# Tuning a nanobody against a pyrimidine 5'-nucleotidase

The target is pyrimidine 5'-nucleotidase from Sphingomonadales.

Target sequence: MNPALHQIDNWIFDLDNTLYPVSSGIHRQMDDRIRGFVARTLHLTNDEAHQVQKDYFKQYGTTLSGLMALHGTDPFEYLADVHDFPLGSIDPAPDLAAHLNALPGRKIIFTNADAPYAGRVLDRLGLTGIFEQIVDIHCLSYTPKPAQSAYDTLLAQTGVDPARSIFFEDMARNLLPAKTMGMRTVWIDSGWHESRWGHDGGDDDAFSHVDYRTDSLAGWLENAIETLKISAQ

Starting nanobody, numbered sequentially rather than by an antibody scheme: EVQLVESGGGLVQAGGSLRLFCAASGFTVSEVTVAWLRQAPGKRREWVALILGSGTIVYAKSVKDRFTISRDNAKNTVSLQMNSLKPEDTAIYFCAKTEKVGGEIETSWGQGTQVTVSS

Predicted structure:
């Protein structure tokens, strides 16, 4: 465990597939809603909508970005629709809640989703009231991670010092701008192909921006808390 | 430098045909989504036809079965064949694509080409 953890004042977390595991299958429900939205609003077949969805996601980072840029889609209408699905596949996370409460300093969510959806996810997890601030896609002016302006907005909205901050993310590419500005970085690596998207080949430098790699956020935080307790002695 | 240059617009009688061309430079048309959009006087710009990086083609409902989008990878061009034109097709037609520039999302349009359909 890196001794520099006692220097961390700001604990910054992605929401989706980070605070709850990929195995919850939420991404499939969200993908289905997105495809349905595209099909309905552009008057496409499901297969055509699926191709548009994937192409815009690959090209622009989110499907929403392509829809806004080429079709003038209202982001409020889109986000309300695509997040309108049950969260029953997410299990409550009492161990994670205990670990987050034990962390010293500020806890912040930095998400490409919107704050109403984040609130529903936090409530389902049992994390309501733990995070002091949610920096959501509306705050980001619909320019998502890993665009630099998203991280500039994070700093402007929260006032965190990057050198005293740590960022948790399931998408390895979203950790790079955070590392570049001086944050510590933790990759929640579930082995899911999408979390590695944008990283090619066997170049060891592809993940050099990742300070820590884990398949369990709760497990990593448990160890971090134990390390912080030992250092305080 | 990304550039898109539209051509082929003009005046045509209702029921007639026109073919628009979009010459692209600074990017490869087969690797991104290229769109035709149009803007009629006093109206919002609306999409007309898409050709996805995968080669899949989709049309707006109002032009389906009358317009045909195609791509010439060797010439790096995208074209729009417009048949059975109606006065409501009168608009400035734009060729567009969106790209990441320095991590930011930017949309590139051409200057547009006027299509006027007389009744």
């Amino acid at each position: 465990m890196n001794p520099a953890l006692h220097q961390i004042d700001n604990w910054i977390f992605d929401l989706d597939n980070t605070l709850y595991p990929v195995s919850s299958g939420i991404h499939r429900q969200m993908d289905d809603r997105i495809r349905g939205f595209v099909a309905r609003t552009l008057h496409l077949t499901n297969d055509e909508a699926h191709q548009v969805q994937k192409d815009y996601f690959k090209q622009y980072g989110t499907t929403l970005s392509g829809l806004m840029a080429l079709h003038g889609t209202d982001p409020f209408e889109y986000l309300a629709d695509v997040h309108d699905f049950p969260l029953g596949s997410i299990d409550p996370a009492p161990d994670l809640a205990a670990h987050l409460n034990a962390l010293p300093g500020r806890k912040i969510i930095f998400t490409n989703a919107d704050a109403p959806y984040a609130g529903r996810v936090l409530d389902r997890l049992g994390l309501t009231g733990i995070f002091e601030q949610i920096v959501d896609i509306h705050c980001l002016s619909y320019t998502p991670k890993p665009a630099q302006s998203a991280y500039d907005t994070l700093l402007a909205q929260t006032g965190v010092d990057p050198a005293r901050s740590i960022f948790f993310e399931d998408m390895a590419r979203n950790l790079l701008p955070a590392k570049t500005m001086g944050m510590r970085t933790v990759w929640i690596d579930s082995g899911w192909h999408e979390s590695r998207w944008g990283h090619d080949g066997g170049d060891d430098d592809a993940f050099s921006h990742v300070d820590y790699r884990t398949d369990s956020l709760a497990g990593w935080l448990e160890n971090a808390i134990e390390t912080l307790k030992i250092s305080a002695q | 430098e990304v550039q898109l240059v539209e051509s082929g617009g003009g005046l045509v009688q209702a029921g007639g045909s026109l073919r628009l061309f979009c010459a692209a430079s600074g990017f490869t048309v087969s690797e991104v989504t290229v769109a035709w959009l149009r803007q009629a006087p006093g109206k919002r710009r609306e999409w007309v036809a898409l050709i996805l990086g995968s080669g899949t083609i989709v049309y707006a409902k109002s032009v389906k079965d009358r317009f045909t989008i195609s791509r010439d990878n060797a010439k790096n061009t995208v074209s729009l064949q417009m048949n059975s034109l109606k006065p409501e097709d009168t608009a400035i037609y734009f060729c567009a694509k969106t790209e990441k520039v320095g991590g930011e999302i930017e949309t590139s349009w051409g200057q547009g080409t006027q299509v006027t359909v007389s009744s």

Every structure and every change in binding here comes from computation, not measurement.

## 1. L52→W and T98→W

Compared with the starting nanobody, our first template, L52→W with T98→W produces far looser predicted binding. The binder's L52, in CDR2, rests against target Q51, V52 and D55, while its T98, in CDR3, meets target Y60 and A69. With tryptophan at both positions, no reliable binding pose emerges. The large rings may not fit, though either could be responsible.

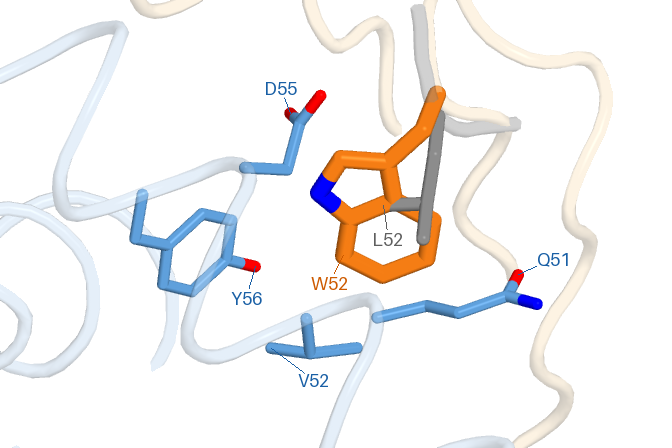
L52→W laid onto the template's pose near target Q51, V52, D55 and Y56, with the old side chain gray, the new one orange and target residues blue. Dashes in these pictures mark polar contacts in a single prediction; only those that persist from model to model count as bonds in the text.

## 2. V32→Y and L52→Y

Swapped into the template, V32→Y and L52→Y are predicted to impair binding severely. The binder's V32, in CDR1, only grazes target Q59, whereas L52 lies directly against a target helix. The variant cannot be placed with confidence. An aromatic ring at 52 is again a suspect, and the template stays.

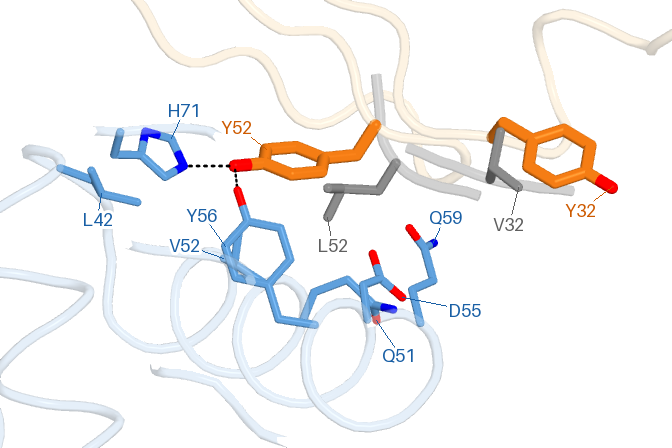
L52→Y and V32→Y, with target residues including Q51, V52, D55 and Q59.

## 3. L52→Y and S54→Y

The variant with L52→Y and S54→Y should bind much less tightly than the template. In CDR2, S54 makes only glancing contact with target Q51 and D55, and the mutated loop finds no convincing fit. Large rings at binder position 52 have now fared badly alongside three different mutations, which suggests limited room there.

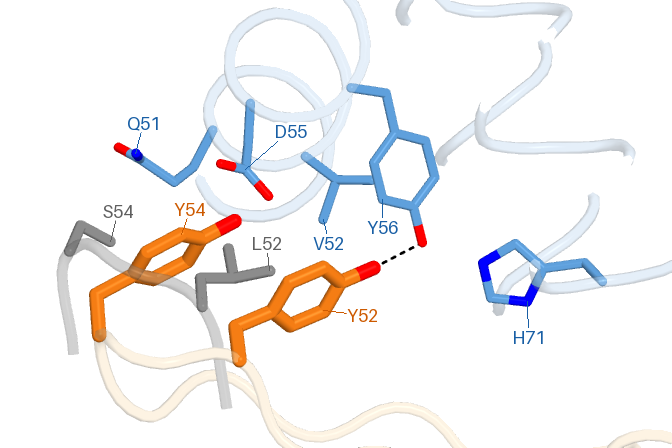
L52→Y and S54→Y, with target Q51, V52, D55, Y56 and H71.

## 4. T33→L and L52→S

For predicted binding, T33→L with L52→S is strongly detrimental. The binder's T33, in CDR1, hydrogen-bonds to target D55, leans on Y56 and has a backbone hydrogen bond with Q59. Leucine removes its hydroxyl, while serine at 52 gives up most of a hydrophobic side chain. Either loss could matter, and there is no dependable pose to inspect.

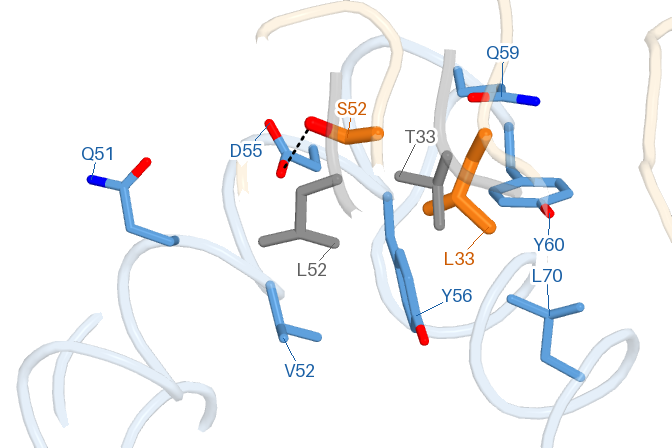
T33→L and L52→S, with target residues including D55, Y56 and Q59.

## 5. G53→D and I105→L

Relative to the template, G53→D with I105→L produces looser modelled binding. The binder's G53, in CDR2, brushes target D55, so an aspartate there could bring like charges together. In CDR3, I105 sits against target Y60, and leucine's different branching might disturb that fit. The variant's pose is uncertain, so both explanations are inferences.

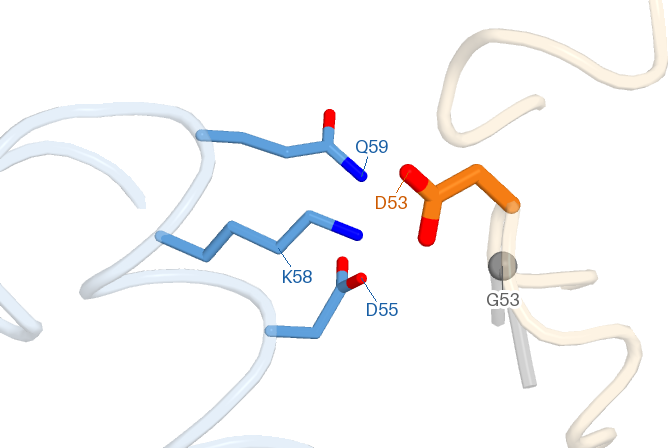
G53→D, with target D55, K58 and Q59.

## 6. V32→L and G53→S

Introduced into the template, V32→L and G53→S boost predicted binding. Binder residue 32 still only skims target Q59. S53, however, adds a backbone hydrogen bond with target D55 and side-chain hydrogen bonds to D55 and Q59. A small hydroxyl seems well suited to this polar patch, although serine is not tested alone. This variant becomes the template.

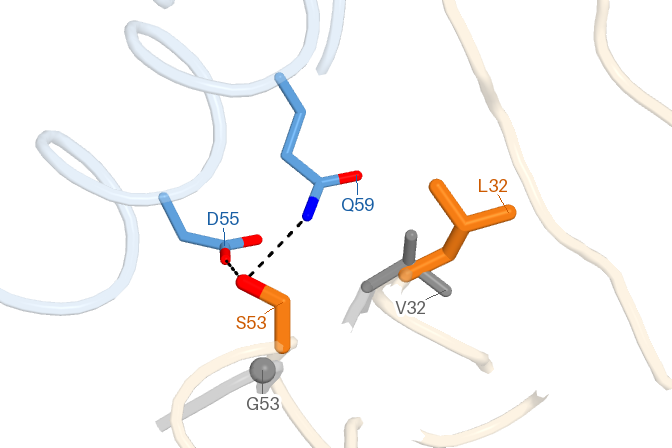
G53→S and V32→L, with target D55 and Q59.

## 7. L52→H and K100→N

The variant carrying L52→H and K100→N should bind less tightly than the new template. Binder H52 contacts target D55 and Y56 but loses leucine's packing against Q51 and V52. In CDR3, N100 keeps lysine's contact with target Y60 and adds a hydrogen bond to the Q59 backbone.

Elsewhere, target D55 loses its bond to binder T33 and its backbone bond with S53, while gaining one to S54. Binder V58 and K64 also pick up contacts. The gains apparently do not cover the losses, and the template is kept.

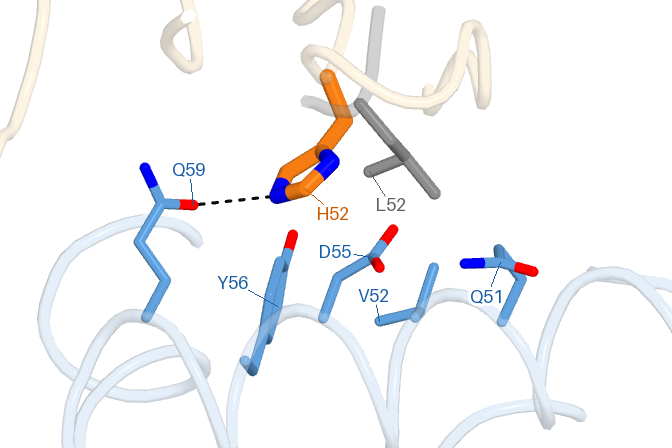
L52→H, with target Q51, V52, D55, Y56 and Q59.

## 8. S53→N and S54→F

For computed binding, S53→N with S54→F is highly detrimental. Binder N53 keeps the backbone bond with target D55 and touches Q59, but serine's side-chain hydrogen bonds to both are gone. Binder F54 reaches target K58, which is probably poor compensation for those polar contacts.

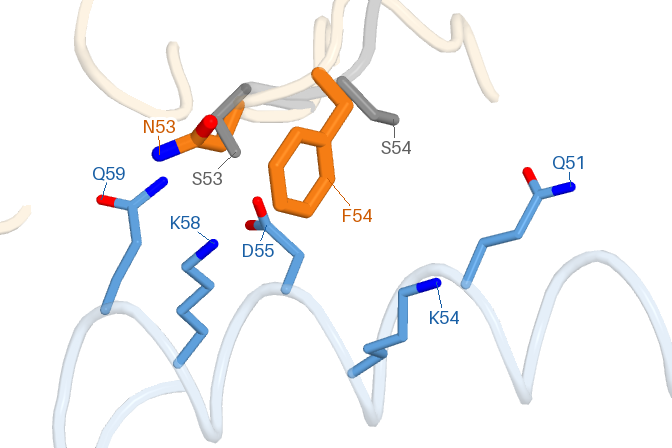
S53→N and S54→F, with target residues including D55, K58 and Q59.

## 9. T33→R and E99→D

Against the template, T33→R with E99→D produces far looser predicted binding. Binder T33 hydrogen-bonds to target D55, while E99, in CDR3, hardly reaches target Y60. Arginine might look like a natural partner for D55, yet no credible pose results. Its length may be too much for threonine's space, although an effect of D99 cannot be excluded.

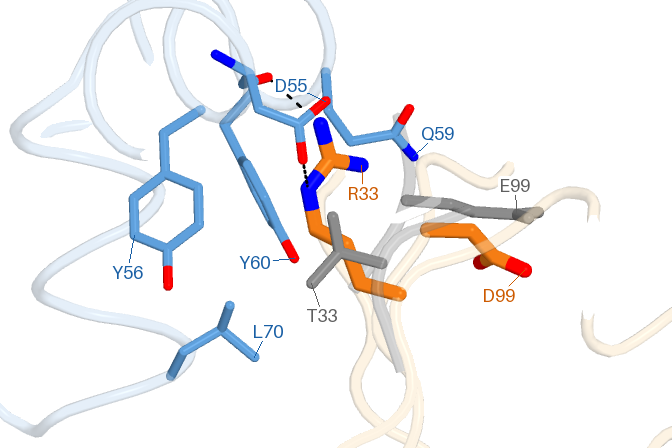
T33→R and E99→D, with target D55, Y56, Q59, Y60 and L70.

## 10. T98→V and K100→A

Placed in the template, T98→V and K100→A are predicted to strengthen binding. Binder V98 retains the packing and backbone hydrogen bond with target Y60, and trades contact with A69 for L70. Replacing a hydroxyl with a methyl plausibly suits that hydrophobic neighbour. Binder A100 still touches Y60 without lysine's long, charged chain.

Nearby, binder T33 switches its hydrogen bond from target D55 to Y60, and both T33 and L50 now meet target L70. The two mutations go forward together in the new template.

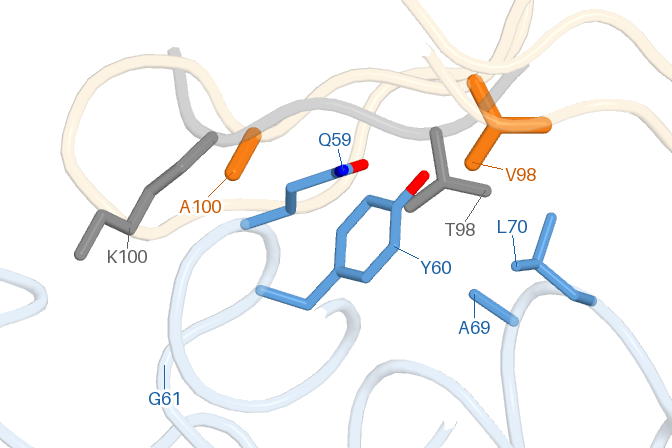
T98→V and K100→A, with target residues including Y60, A69 and L70.

## 11. V98→I and I105→L

The V98→I and I105→L variant is expected to bind less tightly than the template. Binder I98 still lies against target Y60 and L70, but the backbone hydrogen bond with Y60 disappears. Binder L105 keeps Y60 while exchanging target A69 for S65. Together they may seat CDR3 less well, and the pair is set aside.

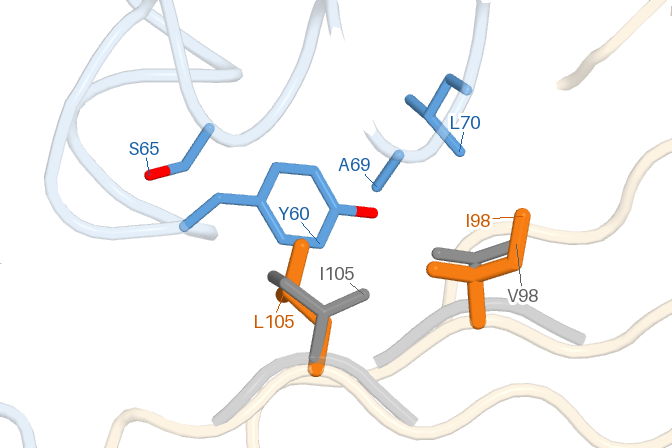
V98→I and I105→L, with target Y60, S65, A69 and L70.

## 12. E99→L and G103→N

For modelled binding, E99→L with G103→N is very damaging. Binder residue 99 remains at the fringe of target Y60, while N103 presses against target A147, which glycine scarcely reached. Next door, binder E104 loses a hydrogen bond to target S149. Glycine may allow a CDR3 shape that positions E104, though L99 could also affect the loop.

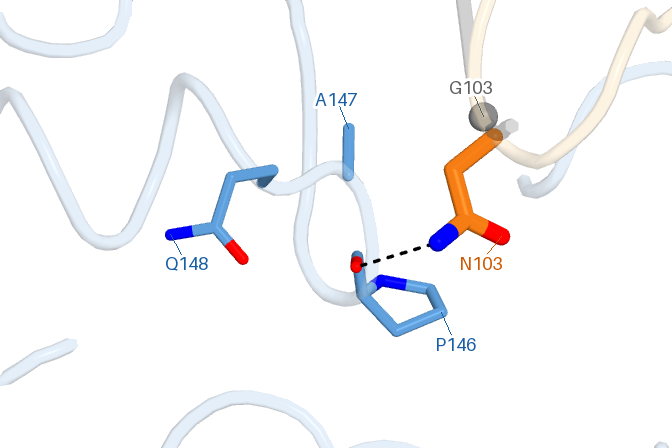
G103→N, with target P146, A147 and Q148.

## 13. L52→I and T56→S

Compared with the template, L52→I with T56→S produces roughly equivalent predicted binding. Binder I52 rests on target D55 and Y56, just as leucine now does. Also in CDR2, S56 preserves the hydrogen bond to target D55 but gives up contact with Q51. Keeping an aliphatic group at 52 and a hydroxyl at 56 appears sufficient. The template is unchanged.

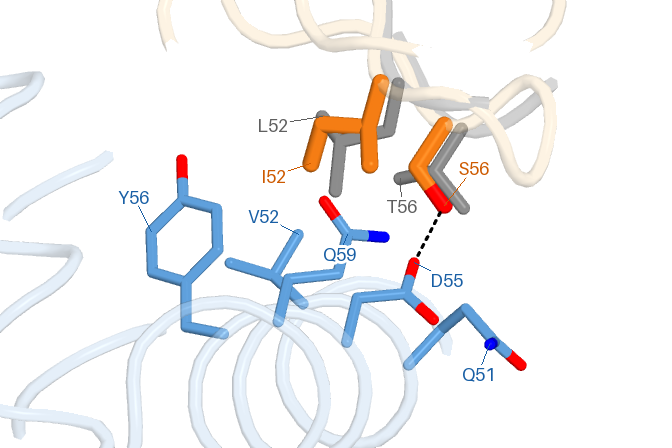
L52→I and T56→S, with target residues including Q51, D55 and Y56.

## 14. T33→V and V58→R

Swapped into the template, T33→V and V58→R sharply impair computed binding. Valine resembles binder T33 in shape but lacks the hydroxyl that bonds to target Q59 and Y60. In CDR2, V58 sits against target L42, a hydrophobic setting that may not accept a long, charged arginine. No trustworthy pose emerges, and either mutation could account for the drop.

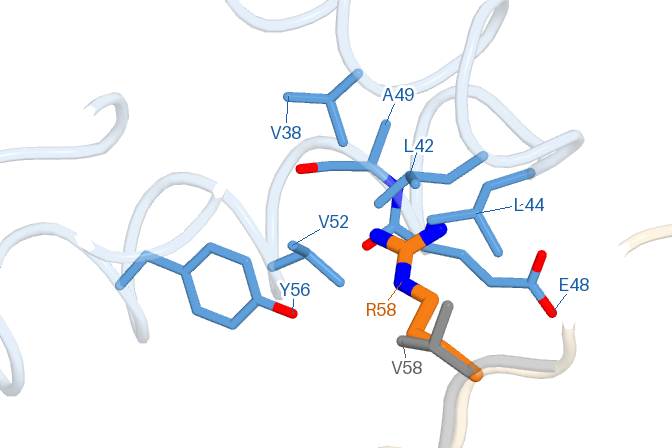
V58→R laid onto the template's pose, with target residues including L42, L44, E48 and V52.

## 15. L32→V and V98→I

The variant with L32→V and V98→I should bind more tightly than the template. Binder residue 32 returns to valine and has no lasting target contact in either form. I98 packs against target L70 and, although its packing with Y60 fades, keeps the backbone hydrogen bond there. Binder V58 gains contact with target H71.

The same V98→I mutation appeared in variant 11, so its companion matters: I105→L may have hurt there, L32→V may help here, or both. This variant becomes the template.

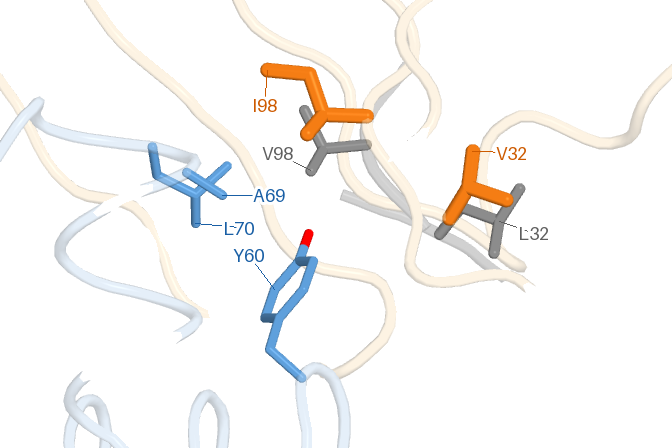
V98→I and L32→V, with target Y60, A69 and L70.

## 16. T56→R and Y59→H

For predicted binding, T56→R with Y59→H is about neutral. Binder T56 already touches target Q51 and hydrogen-bonds to D55. Arginine forms a salt bridge with D55, hydrogen-bonds to Q51 and lies along Q51 and V52. Binder residue 59, in CDR2, only grazes target L42 either way. The contacts do not explain the lack of improvement, and the template stands.

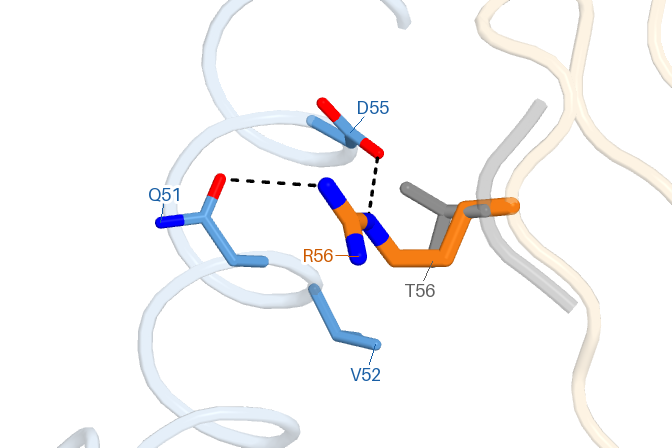
T56→R, with target Q51, V52 and D55.

## The final design

The best design is variant 15, predicted to bind far better than the start. Its net mutations are G53→S, T98→I and K100→A.

Final sequence: EVQLVESGGGLVQAGGSLRLFCAASGFTVSEVTVAWLRQAPGKRREWVALILSSGTIVYAKSVKDRFTISRDNAKNTVSLQMNSLKPEDTAIYFCAKIEAVGGEIETSWGQGTQVTVSS

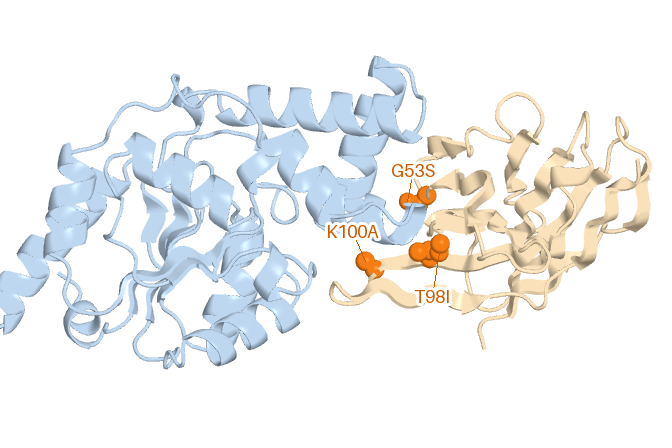
The whole final complex, with the target pale blue, the binder pale orange and side chains that differ from the start as orange spheres.

## What this target wants

Around target D55 and Q59, the predictions favor small hydroxyl side chains: binder T33 bonds to Q59 and Y60, S53 to Q59, and S54 and T56 to D55. Position 56 also tolerates serine or arginine, both of which still engage D55. At binder position 52, leucine or isoleucine suits the surface of target D55 and Y56.

Around target Y60, A69 and L70, they favor aliphatic side chains at binder L50, I98, A100 and I105, with the backbone hydrogen bond between residue 98 and Y60 intact. Binder W47 and V58 cover target L42 and H71, and binder E104 bonds to target S149.

The predictions disfavor variants that put aromatics at binder 52 or 54, remove the hydroxyl at 33, place aspartate or asparagine at 53, or introduce R58, N103 or L105. Because every mutation was tried as part of a pair, these are patterns to steer by rather than verdicts on single residues.